# Side-chain swaps in a minibinder against a DUF6036 family nucleotidyltransferase

The target is a DUF6036 family nucleotidyltransferase from Salinicoccus.

Target sequence: MHKFYKDAIERYEMLDEMLEEAGISDVEIIIIGGEAGRTLLGEDKYRSTIDIDFISEQDLQSETIKIITNVGLELVGVSETPPPEDMQKKYPVSFKNLTVYYPSIEDFALTKLMSVRGKDEEDLINYPILDGCNLKEIRERIEEYKSYIVSDKNPDYNFKKLDEYIEKRRLIE

Starting binder sequence: NSASILEILIALLKKIKKAIREAYRAVYEMVKAKEEKGDDEDEEEAEKLEEELKELLKLYTAAKNASKAVKEELKEAKQ

Modelled complex:
Amino acid sequence: MHKFYKDAIERYEMLDEMLEEAGISDVEIIIIGGEAGRTLLGEDKYRSTIDIDFISEQDLQSETIKIITNVGLELVGVSETPPPEDMQKKYPVSFKNLTVYYPSIEDFALTKLMSVRGKDEEDLINYPILDGCNLKEIRERIEEYKSYIVSDKNPDYNFKKLDEYIEKRRLIE
Amino acid sequence: NSASILEILIALLKKIKKAIREAYRAVYEMVKAKEEKGDDEDEEEAEKLEEELKELLKLYTAAKNASKAVKEELKEAKQ
């Protein structure tokens, strides 16, 4: 049920031309954060800032990152969970020098579940994110990621309330 | 002499695209600054500026498409 938004696509088009002018090709990015949510859920209001967050499996050079940030895309740090290599590359938008991917709805949900932020908790409750997920996959990946990146000592991690979020979603639906 | 007119138009469109990118960057920074402050007046102004960003993106795409069309016409003219 994903929806591409014209303003984002036009931004990617401008980026592609800037990459071509610089002689840079074969750039691949995965959109995350608010723009991923807007696209995956088809929810026009699911965006808090004009920044488009991204990650990449590639070892992007600083020149490439600078060009990308000039159009308002922001590279998220290497501590992102799920890590870039675990994210699906769905819904490709292909240009001459750039391919833009989106994650799965499960990947998107996990970025919020492996977070301590209250805003991510609010999103899990107020939007049908978990409703679209394979919950068996979600539970298995939570157990895996606890051992890799996320410290178990912080009781505020959202994944500790997964069953609460599922019940709250069921009552809203 | 139509090839020379087409070459002038390509150069002009290149300058227009560059000007649009510069305007986009400037307006983008204004939106970021107003979003960080969080005042009600700043949020309303940020929304107006976000609509300007969308218009600048449309203009950029139009200039890109025009430039592509002129380049194809020039290529045919040189054959």

Every structure and effect described here is computed, and none rests on a binding measurement.

Trial 1. With p.Arg25Asn in the binder's first helix, predicted affinity decreases sharply from that of the starting design, the initial baseline. Arg25 hydrogen-bonds to the backbone of target Thr69, whereas the variant cannot be placed reliably on the target. The shorter asparagine may lack the reach needed here.

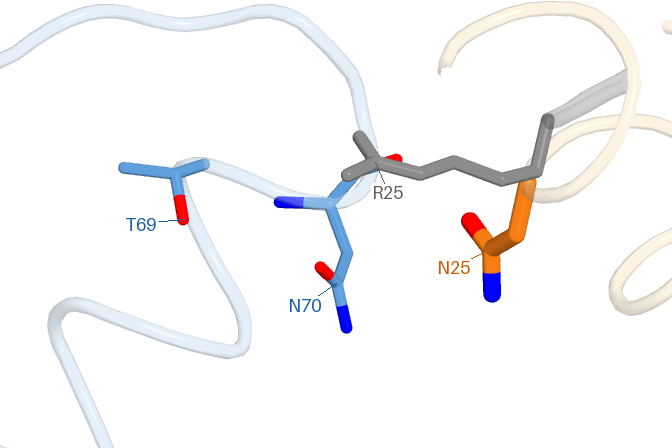
Close-up of p.Arg25Asn near target Thr69 and Asn70, with the old side chain in gray, the new one in orange and target residues in blue. Each close-up shows one of several predicted models, with close polar atoms joined by dashes; some don't hold up in repeat predictions, and the text doesn't count them.

Trial 2. Together, p.Val31Glu and p.Glu35Phe in the first helix are predicted to impair binding severely. Baseline Val31 rests against target Ile50, and Glu35 only grazes target Thr49 and Ile50. The variant has no dependable docked position. A charge beside nonpolar Ile50 or a bulky ring at the interface edge could be responsible, but the swaps are not tested separately.

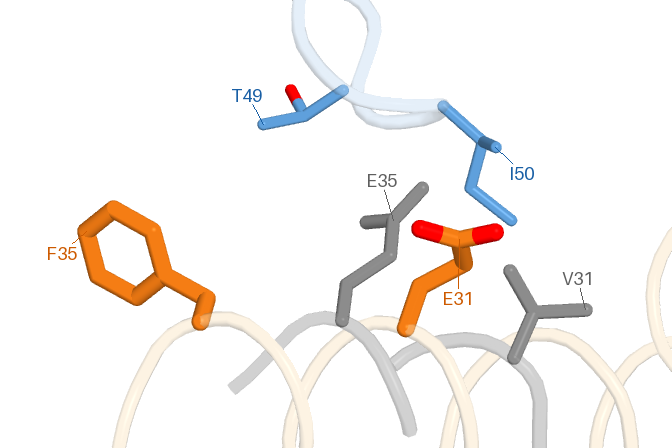
The p.Val31Glu and p.Glu35Phe variant laid onto the earlier design's pose, with target Thr49 and Ile50.

Trial 3. The p.Glu50Ala variant, altered in the second helix, is expected to be a stronger binder and becomes the baseline. Glu50 lies against target Ile50, which alanine hardly reaches, and binder Lys17 also stops packing against target Glu17. Since contact diminishes, the benefit may come from removing a carboxylate from a hydrophobic surface, or from alanine's preference for helices.

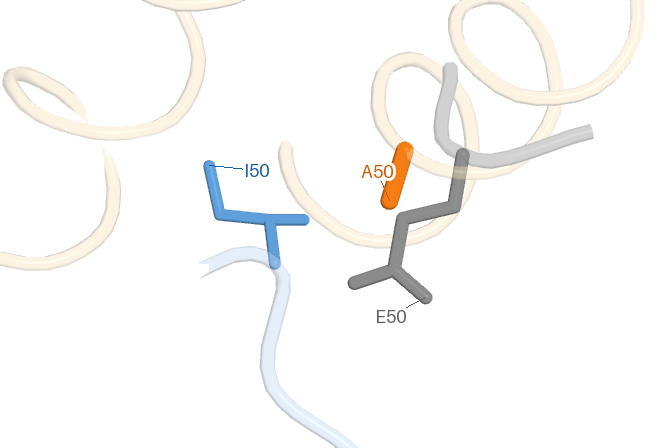
Close-up of p.Glu50Ala with target Ile50.

Trial 4. Predicted affinity decreases steeply with p.Arg21Ile in the first helix. Arg21 lays its aliphatic stem across target Met14 and Met18 and forms a salt bridge with target Glu21. Isoleucine cannot supply that charge pair, and no credible complex emerges. The present baseline appears to depend on the arginine and is retained.

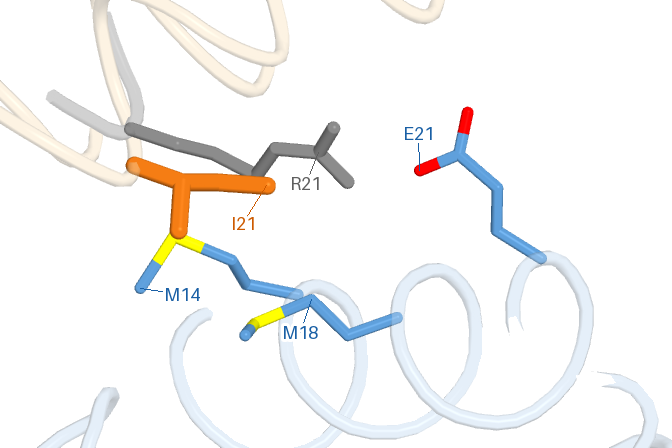
Close-up of p.Arg21Ile with target Met14, Met18 and Glu21.

Trial 5. The second-helix swap p.Lys64Tyr leaves predicted affinity essentially unchanged and is not adopted. Lys64 contacts target Glu17, while the tyrosine covers both Glu13 and Glu17. Binder Lys17 regains its packing on target Glu17, but binder Tyr24 loses its hydrogen bond to the backbone of target Val71. These gains and losses may cancel.

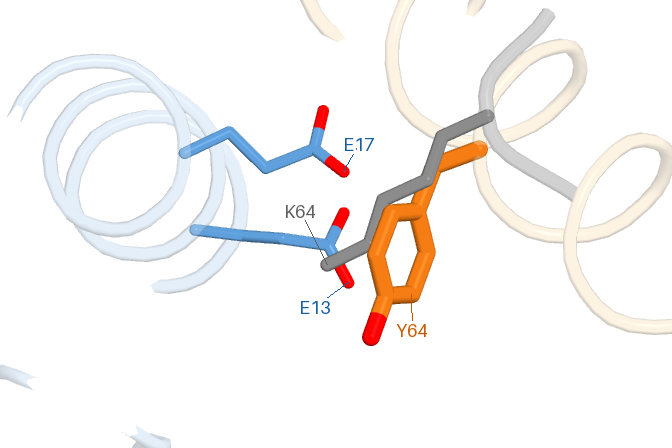
Close-up of p.Lys64Tyr with target Glu13 and Glu17.

Trial 6. Replacing a first-helix lysine through p.Lys32Arg is predicted to impair binding. Lys32 sits against target Ile50 and Asp51 and forms a salt bridge with the latter, whereas arginine makes only marginal contact with Asp51. Both are positively charged, so the larger guanidinium group probably fits this loop less well.

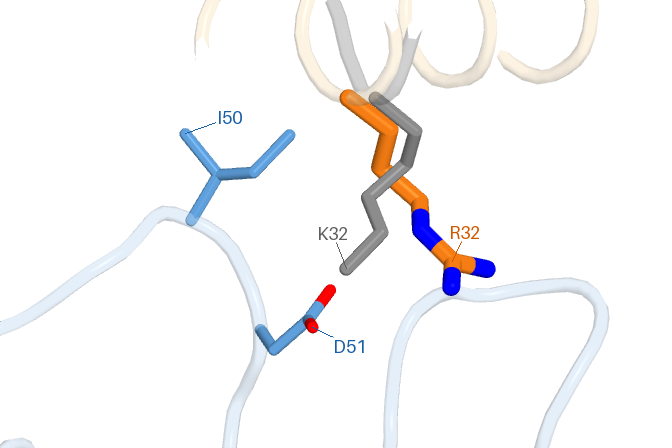
Close-up of p.Lys32Arg with target Ile50 and Asp51.

Trial 7. The p.Lys17Met variant is expected to be a much weaker binder. From the first helix, Lys17 forms a salt bridge with target Glu17, and without it the model finds no convincing binding arrangement. Methionine is similarly long and flexible but neutral, which suggests that charge is what matters beside this acidic target helix.

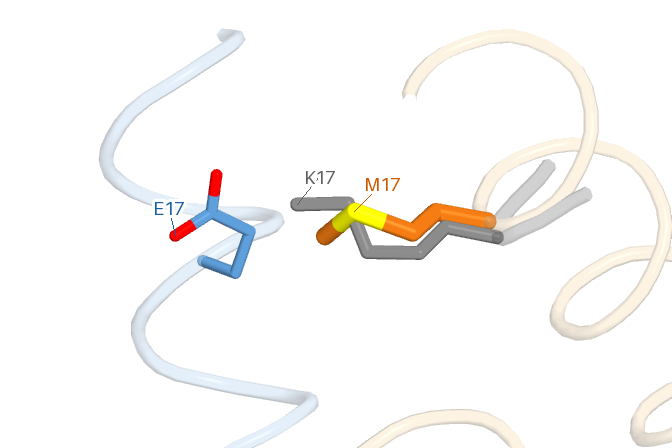
Close-up of p.Lys17Met with target Glu17.

Trial 8. With p.Arg21Leu, predicted affinity again decreases greatly, and the binder's placement becomes uncertain. Leucine could in principle replace the arginine's nonpolar contact with target Met14 and Met18, but not its salt bridge to target Glu21. As in trial 4, hydrophobic character alone seems insufficient in this baseline.

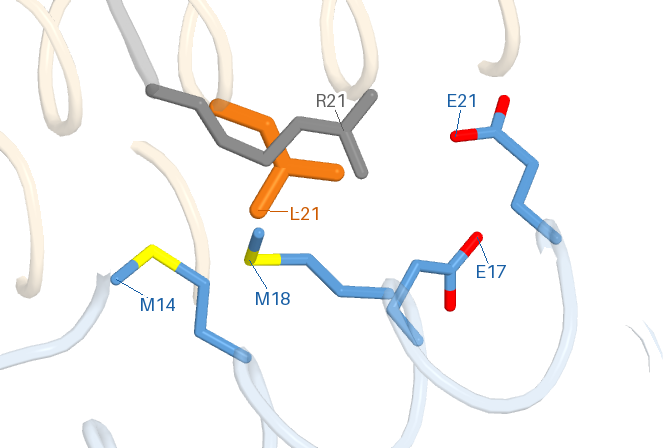
Close-up of p.Arg21Leu with target Met14, Glu17, Met18 and Glu21.

Trial 9. The swap p.Arg25Ala is predicted to impair binding heavily and yields no trustworthy model of the complex. In the current baseline, Arg25 merely brushes target Asn70, so its contacts do not explain a loss this large. Both asparagine and alanine remove length and positive charge, either of which may help against this acidic target.

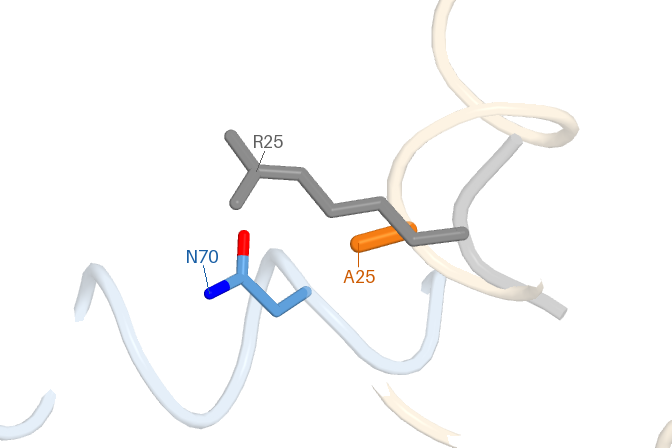
Close-up of p.Arg25Ala with target Asn70.

Trial 10. Predicted affinity increases with p.Tyr60His in the second helix, and the swap is carried forward. Histidine keeps the tyrosine's packing against target Met14 and Glu17 but gives up its hydrogen bond to Glu17. Binder Arg21 now forms a salt bridge with that glutamate, so the smaller ring may make room for a charged partner.

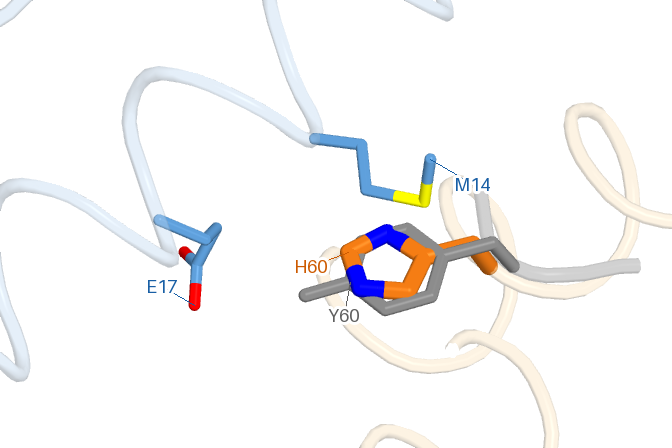
Close-up of p.Tyr60His with target Met14 and Glu17.

Trial 11. Also in the second helix, p.Lys58His is predicted to improve binding and joins the baseline. Lys58 scarcely meets target Glu10, whereas His58 hydrogen-bonds to it through both side chain and backbone. In addition, binder Arg25 gains a hydrogen bond to target Asn70, and binder Glu35 settles against target Ile50. A compact hydrogen-bond donor appears to suit Glu10 better than a long, mobile lysine.

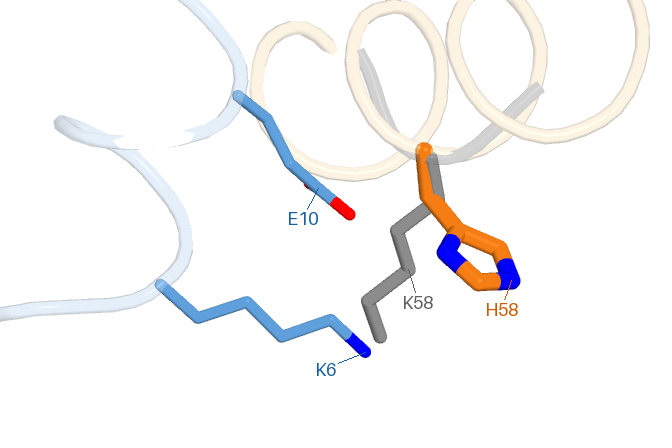
Close-up of p.Lys58His with target Lys6 and Glu10.

Trial 12. The p.Thr61Ser variant is expected to be a stronger binder and replaces the baseline. Either residue at this second-helix position lies against target Glu10 and hydrogen-bonds to target Glu13, while the bond between binder Arg25 and target Asn70 disappears. The contacts do not account for the gain. Removing threonine's methyl branch may ease the fit while keeping the hydroxyl.

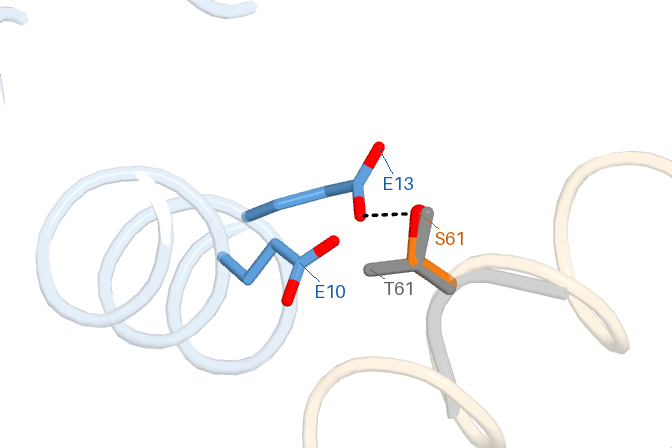
Close-up of p.Thr61Ser with target Glu10 and Glu13.

Trial 13. A large decrease in predicted affinity follows p.Tyr24Lys in the first helix. Tyr24 nestles against target Met14 and Val71 and hydrogen-bonds to target Arg11 and the Val71 backbone. The variant gives no well-defined complex. Lysine lacks the ring's broad surface and would bring a positive charge near Arg11, both plausible causes.

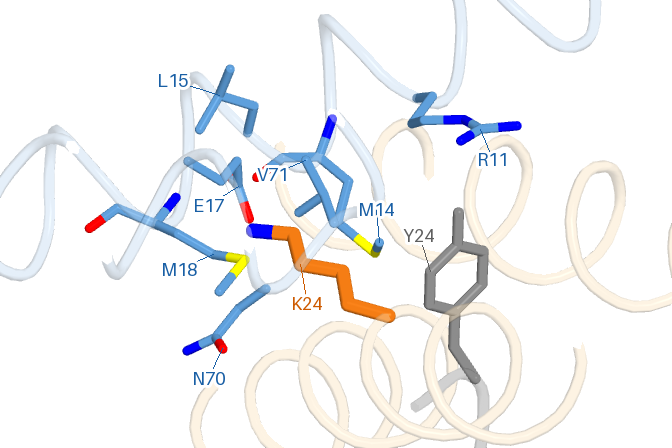
The p.Tyr24Lys variant laid onto the earlier design's pose, with target Arg11, Met14, Leu15, Glu17, Met18, Asn70 and Val71.

Trial 14. Combining p.Arg21Ile and p.Lys64Tyr is predicted to improve binding, and both swaps are kept. Ile21 gives up the arginine's salt bridges to target Glu17 and Glu21 but packs against Met14, Glu17 and Met18. Tyr64 loses the lysine's salt bridge to target Glu13, lies across Glu13, Asp16 and Glu17, and hydrogen-bonds to Asp16. Binder Lys14 now pairs with target Glu21, perhaps standing in for Arg21. Binder Lys17 packs against target Glu17, and binder Asn65 hydrogen-bonds to target Glu13. At the far end, binder Lys32 stops packing against target Asp51, and binder Glu35 loses contacts with target Thr49 and Ile50. Neither swap helped alone in trials 4 and 5, but the baseline has since acquired His58, His60 and Ser61. The gain may therefore reflect the pairing, the altered background or both.

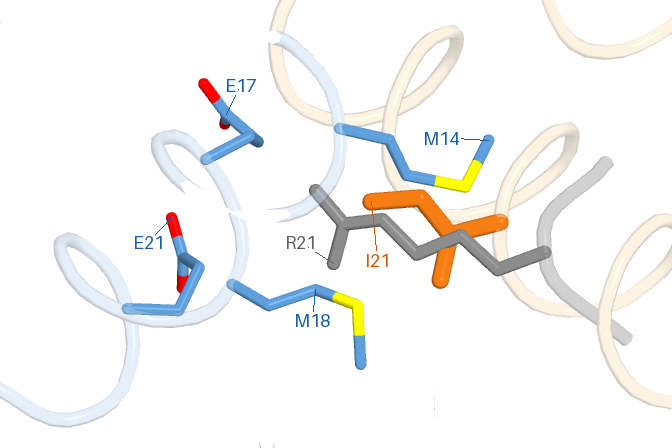
Close-up of p.Arg21Ile with target Met14, Glu17, Met18 and Glu21.

Trial 15. With p.Tyr28Gly in the first helix, the design is expected to be a far weaker binder. Tyr28 spans target Ile50 and Gly72 and hydrogen-bonds to target Asp51, while the glycine variant cannot be docked with any certainty. Glycine removes the whole side chain and probably also destabilizes the helix.

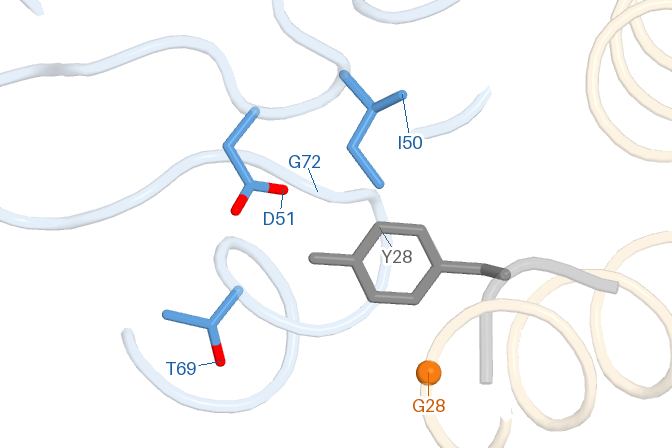
The p.Tyr28Gly variant laid onto the earlier design's pose, with target Ile50, Asp51, Thr69 and Gly72.

Trial 16. The swap p.Tyr64His is predicted to impair binding substantially. Histidine retains contact with target Glu13 but loses the tyrosine's packing on Asp16 and Glu17 and its hydrogen bond to Asp16. Binder Ile21 no longer meets target Glu17, and binder Asn65 loses its bond to target Glu13. Binder Leu53 gains contact with target Ile50, but binder Lys54 approaches the like-charged target Arg38. The smaller ring seems unable to hold this end of the interface in place.

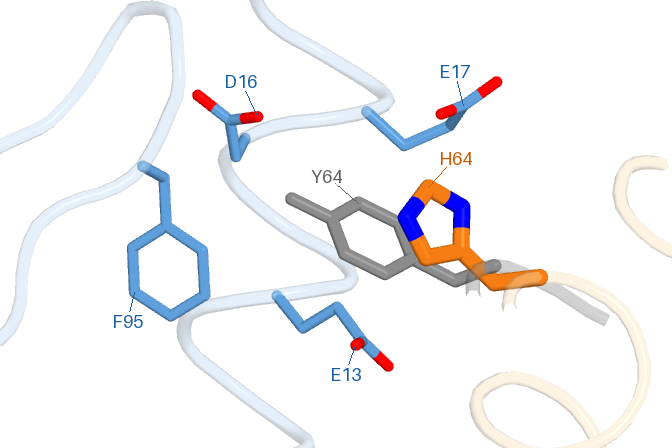
Close-up of p.Tyr64His with target Glu13, Asp16, Glu17 and Phe95.

Trial 17. Predicted affinity decreases with p.Tyr64Arg, so Tyr64 stays. Arginine packs against target Glu13, hydrogen-bonds to its backbone and forms salt bridges with target Asp16 and Glu17. However, the tyrosine's packing on Asp16 and Glu17 is gone, as are the same Ile21 and Asn65 contacts lost in trial 16. In this background, charge pairing apparently does not make up for the broad ring and the neighboring contacts that accompany it.

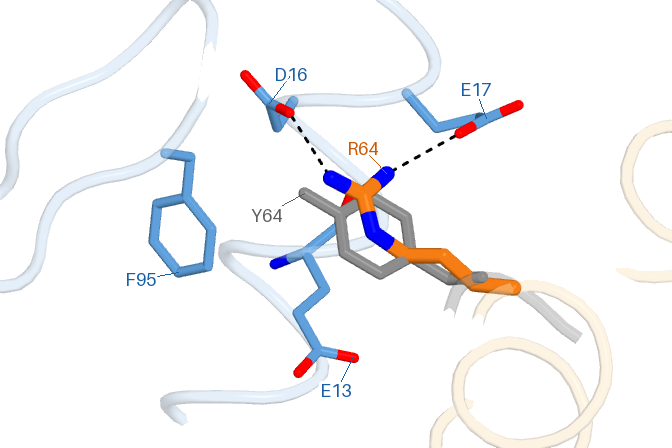
Close-up of p.Tyr64Arg with target Glu13, Asp16, Glu17 and Phe95.

The best design overall is that of trial 14, which carries p.Arg21Ile, p.Glu50Ala, p.Lys58His, p.Tyr60His, p.Thr61Ser and p.Lys64Tyr. It is expected to be a much stronger binder than the starting design, and its interface is modelled with confidence.

Final binder sequence: NSASILEILIALLKKIKKAIIEAYRAVYEMVKAKEEKGDDEDEEEAEKLAEELKELLHLHSAAYNASKAVKEELKEAKQ

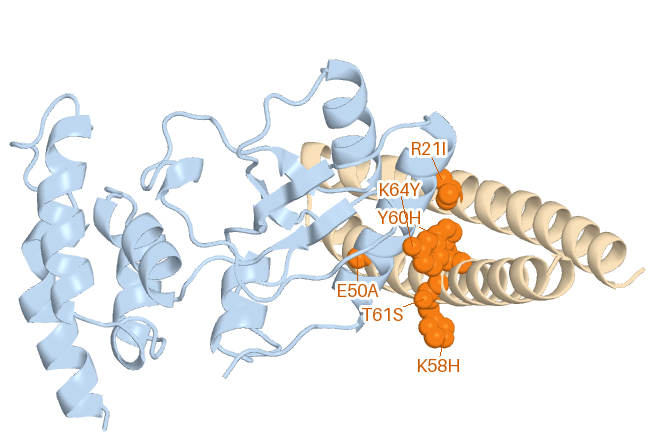
The whole final complex, with the target in pale blue, the binder in pale orange and side chains that differ from the start as orange spheres.

The predictions favor a binder that covers the target's nonpolar patches and meets the surrounding acidic residues with well-fitted polar groups. Binder Tyr24 and Tyr28 provide rings that both pack and hydrogen-bond, the first at target Arg11, Met14 and Val71, the second at target Ile50, Asp51 and Gly72. Binder Ile21, Leu57 and His60 also cover target Met14, and Val31 rests on target Ile50. Lysines at binder positions 14, 17 and 32 pair with target Glu21, Glu17 and Asp51, respectively, and arginine is preferred at 25.

Along the target's acidic helix, the models favor compact polar side chains at binder positions 58, 60 and 61, with His58 bonding to target Glu10, and Ser61, joined by Asn65, to target Glu13. Isoleucine at binder position 21 is favored only in the later background that includes Tyr64, where tyrosine in turn outperforms histidine and arginine. The predictions argue against removing the rings at binder positions 24 and 28, neutralizing Lys17, shortening Arg25, exchanging Lys32 for arginine or, more tentatively, placing a carboxylate against target Ile50.